# Substitutions in a minibinder against a Legionella ATPase

The target is an ATPase from Legionella.

Target sequence: MKTNFFILTGGPGTGKTSVLTSLSQKGYLTVPEVARDIIKEQHSMGGDALHTGDRDAFLELMLRHSLSDYKMMQTQQDVVFFDRGMPDLAAYAKAFCHKEHQQVNQAVIQYRYNQKVFMFPPWKTIYTNDSERRQDFAESVDTYNALKEAYQQWGYTLIDVPFLDVEDRVSFILKTITP

Starting binder sequence: MRRRERLERLLRAYLRAIARAKTFREKYRLYQLFKKFFLFDPELFERFIREVLRALRRFRRRRR

This is the structural model for those sequences.
Amino acid sequence: MKTNFFILTGGPGTGKTSVLTSLSQKGYLTVPEVARDIIKEQHSMGGDALHTGDRDAFLELMLRHSLSDYKMMQTQQDVVFFDRGMPDLAAYAKAFCHKEHQQVNQAVIQYRYNQKVFMFPPWKTIYTNDSERRQDFAESVDTYNALKEAYQQWGYTLIDVPFLDVEDRVSFILKTITP
Amino acid sequence: MRRRERLERLLRAYLRAIARAKTFREKYRLYQLFKKFFLFDPELFERFIREVLRALRRFRRRRR
């Protein structure tokens, strides 16, 4: 079933956050990524449900949040932009928890987004010319390829967002979702 | 007073604030803000989510 839910995904430092901020300022419904809130709250409480600690607990919290946010938007008929989606959690489970996670995989199958997924590829000029930044770029390319493979596994079509300024990227996305 | 009892009082107060909000956007903003306080108590988190969903389903049928 085609949905009005569009995922924006990609690695860090790809400009995704600025695009989501602009969409939100233009009045579109946006759903924030779940990890940031979990990290903030774990740090404030001294918990270890984090990437650097108990990764299984971190994943379970991310799934809980993601399901909650998805269900909150189900009554909406207008476009909703999601900052990452449940396929990102399935990729996380494979890469960092070293297992297929049945509950996450079931959620990916059951709670679908629009087939068009916006991928933010790494942008070489953002990573500058020093050697540490070149290593970070290579890791960002690896993240991009892993996410691309994961989303394709779940039947999504990835559309690379072109290397443009924020408002032209927003225009590209809005044109692409218009029938 | 126990931490759980404080969280239950917060839960009821937050549900009232969400019910008073007049638009979906206001309700959703409050939901995003308030769910953080219950994230690590699965029982209260699921109860909060269930009650917010109930309120949003009633709200969706209004035209103005």

All structures and effects on binding described here are computed, and none has been measured experimentally.

## Design 1: F24I+Y28D+K36Y

F24I+Y28D+K36Y scores far below the starting sequence, which remains the working design. Originally, binder F24 rests against target L29, M73 and Q76, binder Y28 meets target M73 and the T30 backbone, and binder K36 touches target E41. The variant cannot be placed reliably. Removing two aromatics from a largely nonpolar patch is a plausible cause.

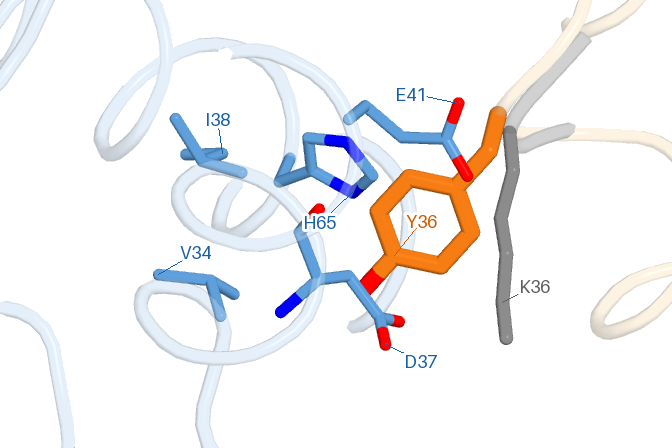
K36Y overlaid on the earlier pose near target D37, E41 and H65, with the old side chain gray, the new one orange and target residues blue. Here and below, any dashes link polar atoms that lie close in one sampled model; the discussion ignores those that don't recur across predictions.

## Design 2: Y28F+F40S+E51R

Y28F+F40S+E51R is expected to be a weaker binder than the working design. Binder F28 gives up the hydrogen bond to target T30 but packs against V31, M72 and M73. In the binder's loop, F40 covers target E41, Q42, M45 and L61, whereas serine reaches only M45. Binder position 51 makes no steady contact either way. The lost loop packing may contribute, though it is not isolated.

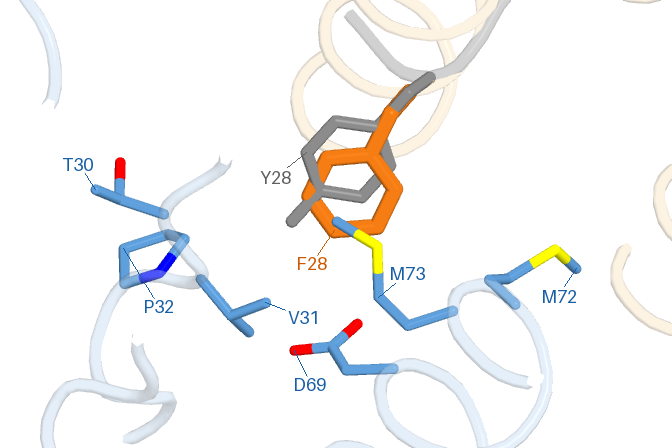
Y28F beside target T30, V31, M72 and M73.

## Design 3: A17I+Q32L+P42F

By the model, A17I+Q32L+P42F is far less likely to bind. Binder L32 still touches target P32 but cannot replace glutamine's hydrogen bond to D69, perhaps leaving that carboxylate poorly satisfied. Binder F42 meets target R64 as proline does, and binder I17 lies off the interface. The hydrogen bond to target T30 also disappears.

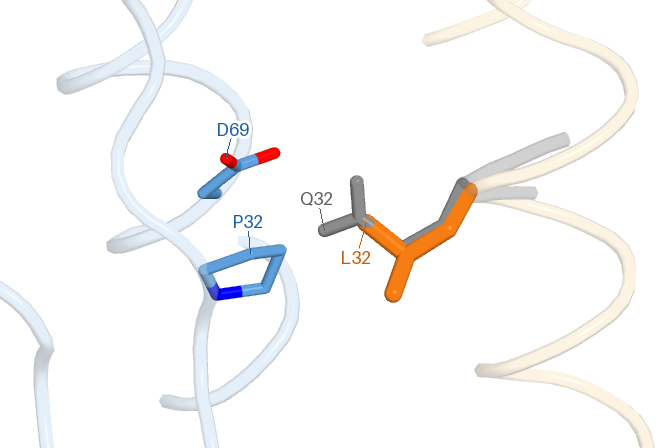
Q32L beside target P32 and D69.

## Design 4: F24L+R25K+F40D

F24L+R25K+F40D scores far below the working design. Binder K25 preserves arginine's contacts with target L29 and the G27 backbone. However, binder L24 only grazes target Q76, and binder D40 retains only target M45. Lost aromatic packing and a new carboxylate near target E41 could both hurt.

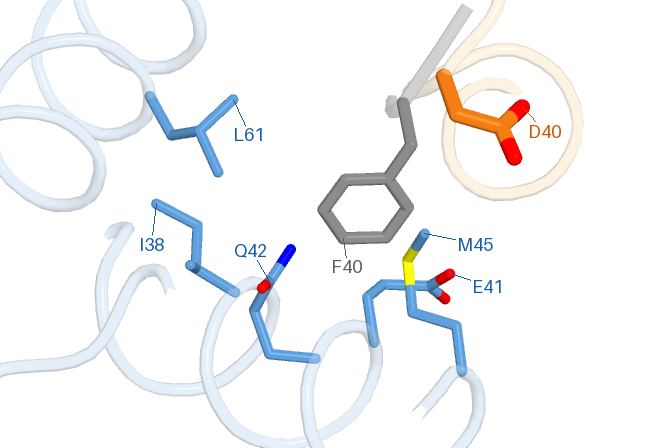
F40D among target E41, Q42, M45 and L61.

## Design 5: R25S+Y28M+K35N

R25S+Y28M+K35N is expected to be a much weaker binder. No trustworthy pose emerges, so only the old contacts offer clues. Binder R25 and Y28 hydrogen-bond to the target backbone, while binder K35 hydrogen-bonds to target H65 and forms a salt bridge with D69. A short, neutral asparagine cannot supply that charge pair.

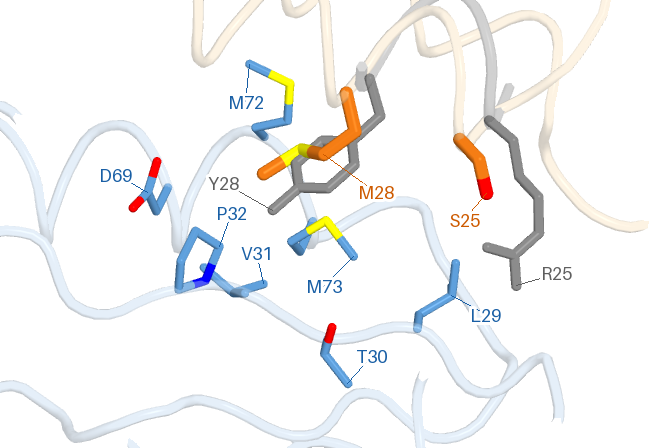
Y28M and R25S near target L29, T30 and M73.

## Design 6: R25Q

R25Q alone scores below the working design. Glutamine loses the hydrogen bond to the target G27 backbone and only brushes L29, and binder Y28 lets go of target T30. A long, positively charged donor seems better suited to this target loop.

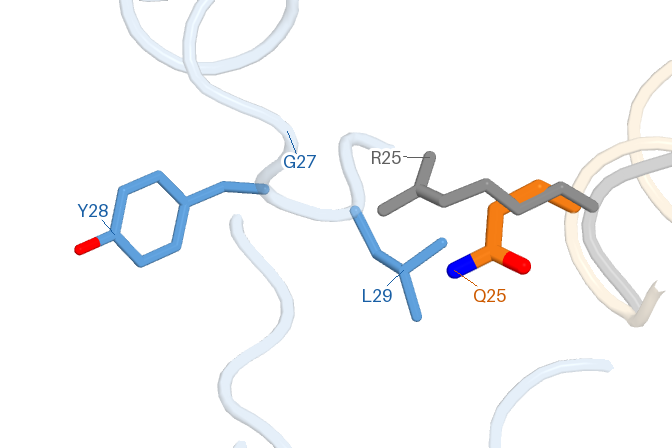
R25Q beside target G27, Y28 and L29.

## Design 7: F24L+R25M+R57L

The model makes F24L+R25M+R57L far less likely to bind. Binder L24 has no lasting contact, and binder M25 lies against target L29 but has no side-chain donor for G27. The bond to target T30 goes too. Binder L57 gains a contact with target T75, apparently too little to compensate.

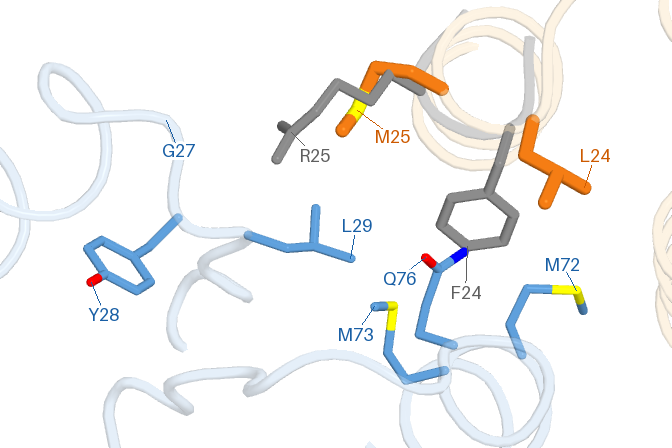
F24L and R25M near target G27, L29, M73 and Q76.

## Design 8: F24E+R25K+L39M

F24E+R25K+L39M scores far below the working design, and its placement is uncertain. Beforehand, binder L39 nestles against target I38, L61 and H65. Methionine and lysine are conservative replacements, so the likeliest problem is the glutamate, which puts a charge where binder F24 covers target L29 and M73.

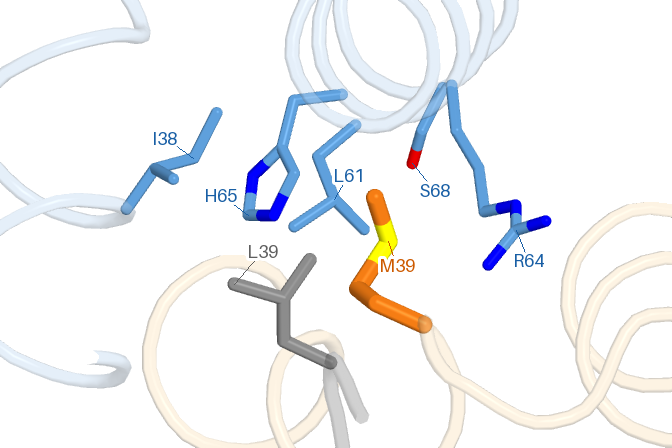
L39M near target I38, L61, R64 and H65.

## Design 9: L56V

L56V is expected to be a stronger binder and becomes the working design. Both leucine and valine, on the binder's third helix, pack against target M72, so the contacts do not explain the gain.

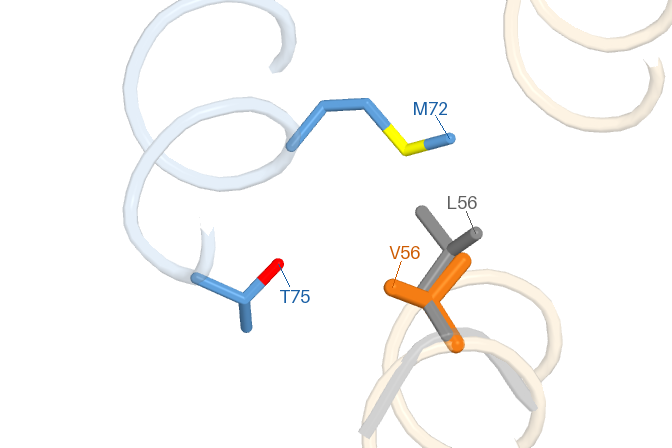
L56V beside target M72 and T75.

## Design 10: P42N

P42N scores below the working design, which keeps only L56V. At the start of the binder's third helix, asparagine trades proline's packing against target R64 for a hydrogen bond to it. An exposed bond competes with water and may not repay the lost packing.

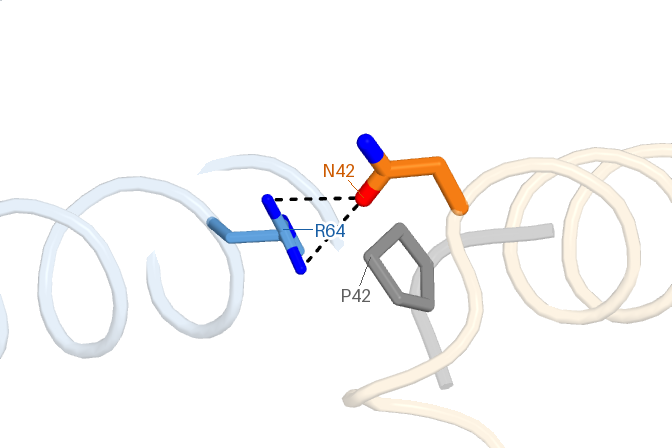
P42N beside target R64.

## Design 11: Y28F+L39M+I49V

Y28F+L39M+I49V is more likely to bind, by the model, and all three substitutions join L56V. Binder F28 exchanges the bond to target T30 for packing against V31, keeping M72 and M73. Binder M39 loses a backbone hydrogen bond to target R64 but reaches I38 and E41 as well as H65. Binder V49 touches target M72 in addition to S68.

Elsewhere, binder R25 gains a bond to the backbone of target Y28, while binder F40 leaves target L61. Broader nonpolar packing may outweigh the lost hydrogen bonds, but no single substitution can be credited.

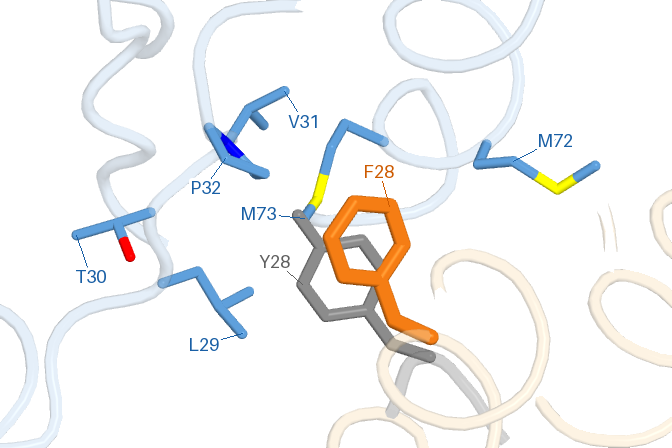
Y28F among target T30, V31, M72 and M73.

## Design 12: F24T+Y31N+V56Y

F24T+Y31N+V56Y is expected to be a far weaker binder, with no dependable pose. In the working design, binder Y31 hydrogen-bonds to target S68 and D69 while leaning on M72, and asparagine is probably too short to do both. The binder also loses its F24 ring and gains bulk facing target T75.

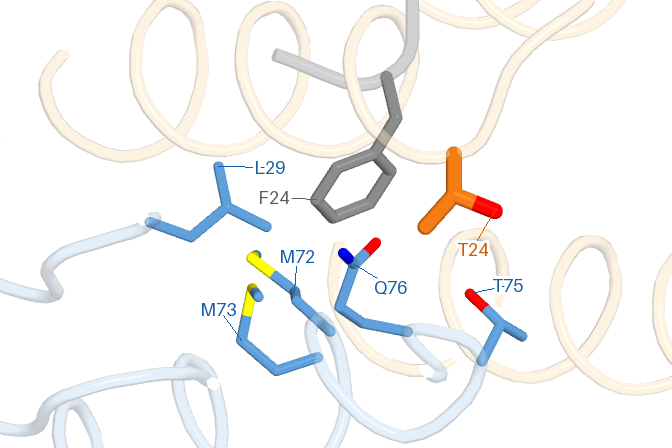
F24T near target L29, M73 and Q76.

## Design 13: R25W+K35N+F45W

R25W+K35N+F45W scores far below the working design. The new contacts are unclear, but the binder loses the arginine that holds the target G27 and Y28 backbone and the lysine paired with target D69. Tryptophan may also crowd the site where binder F45 meets target R64, H65 and S68.

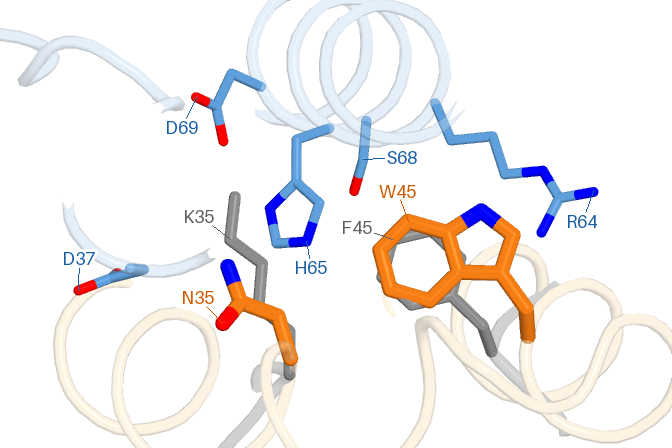
F45W and K35N near target R64, H65, S68 and D69.

## Design 14: K35M+K36M+F40S

K35M+K36M+F40S is much less likely to bind, according to the model, which finds no convincing pose. Replacing binder K36 removes a like charge near target K40. Any relief is presumably outweighed by losing binder K35's salt bridge to target D69, binder F40's packing against target E41, Q42 and M45, or both.

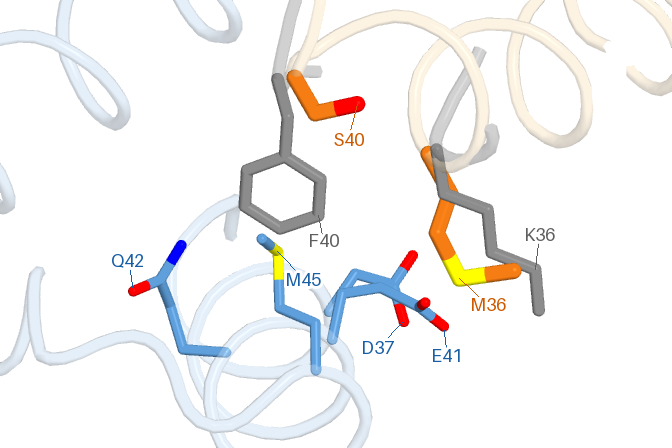
K36M and F40S overlaid on the earlier pose near target D37, E41, Q42 and M45.

## Design 15: P42N+E46D+R60E

P42N+E46D+R60E scores above the working design and replaces it. Binder N42 now both packs against and hydrogen-bonds to target R64, and binder D46 adds a salt bridge to that arginine where glutamate had no steady contact. Binder E60 stays against target T75 but swaps a bond to its backbone for one to Q76, leaving Q77. Since P42N alone scores lower, the gain probably depends on its companions, perhaps through a shared grip on target R64.

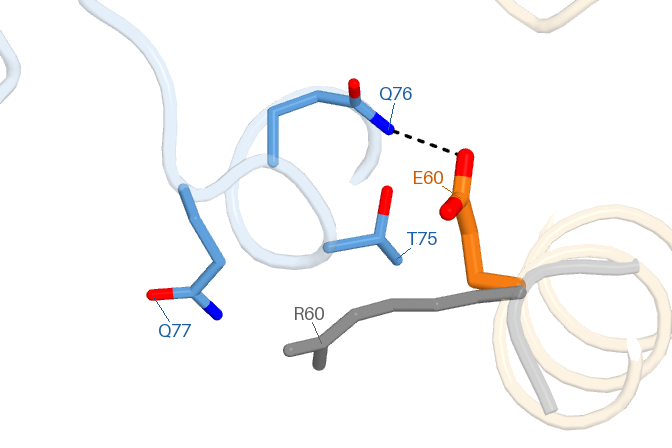
R60E beside target T75, Q76 and Q77.

## Design 16: F24M+F28I+F45L

F24M+F28I+F45L is expected to be a much weaker binder. Binder M24 merely skims target Q76, binder I28 shifts from target V31 and M72 toward L29 and Q76, and binder L45 keeps only target H65. All three remain hydrophobic, suggesting that the size and flat shape of the rings matter.

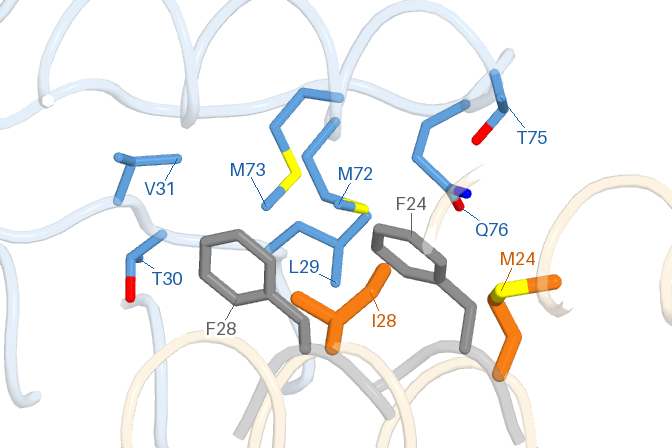
F28I and F24M near target L29, V31, M73 and Q76.

## Design 17: F40S

F40S scores about level with the working design and is not carried forward. Binder F40 by now touches only target M45, as serine does, which may explain why the ring is dispensable here. The salt bridge between binder K36 and target D37 disappears without evident cost.

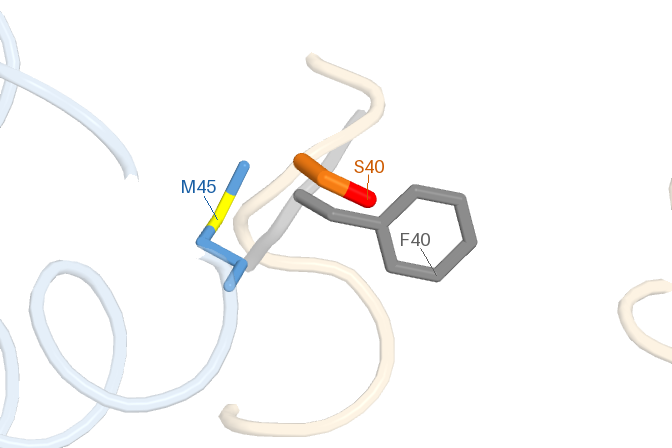
F40S beside target M45.

## Design 18: K36N+F45T+D46E

By the model, K36N+F45T+D46E is less likely to bind. Binder N36 loses the salt bridge to target D37, and binder T45 keeps target R64 but leaves H65 and S68. Binder E46 and N42 both lose their polar links to target R64. Glutamate has aspartate's charge, so its failure to pair probably reflects geometry.

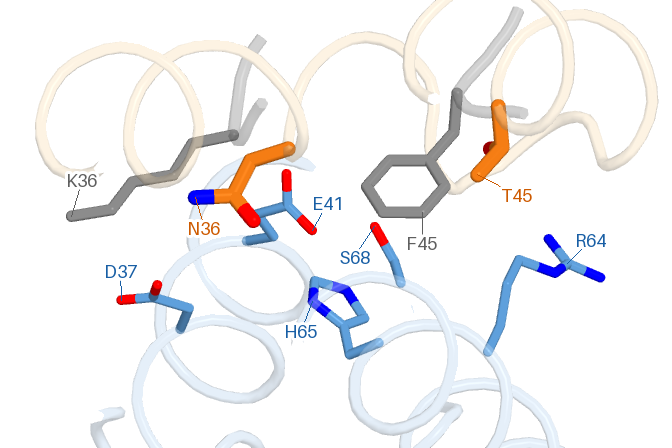
F45T and K36N near target D37, R64, H65 and S68.

## The final design

The best overall is design 15, carrying Y28F+L39M+P42N+E46D+I49V+L56V+R60E. It scores far above the start, and its interface is predicted with confidence.

Final sequence: MRRRERLERLLRAYLRAIARAKTFREKFRLYQLFKKFFMFDNELFDRFVREVLRAVRRFERRRR

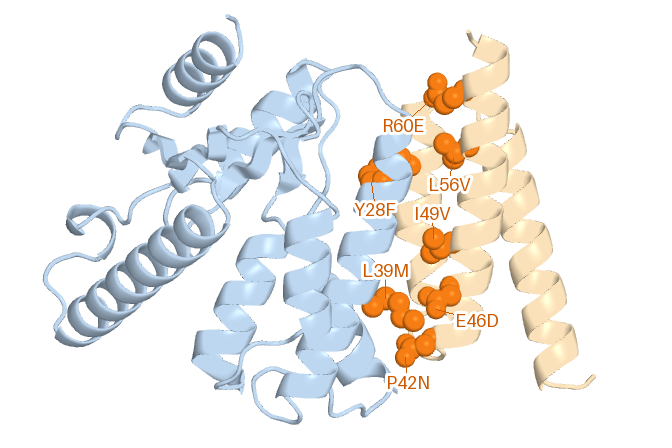
The final complex, with the target pale blue, the binder pale orange and substituted side chains as orange spheres.

## What this target wants from a binder

On the binder's second helix, the predictions favor phenylalanines at 24 and 28 over target L29, V31, M72 and M73, and arginine at 25 for the target backbone at G27 and Y28. They also favor keeping binder Y31, Q32 and K35 as polar partners for target D69.

Further along the binder, the favored combination has methionine at 39 against target I38 and H65, phenylalanine at 45 across target R64, H65 and S68, and asparagine 42 with aspartate 46 at target R64. Aliphatic binder residues 49, 52, 53 and 56 follow the target helix from S68 to T75, and binder E60 reaches target Q76. Binder position 40 tolerates serine in the final setting.

The predictions disfavor removing the binder's rings at 24, 28, 31 or 45, replacing its R25, introducing P42N alone, or stripping target D69 of its partners. Most of these preferences come from grouped substitutions, so they are firmer for patches than for individual residues.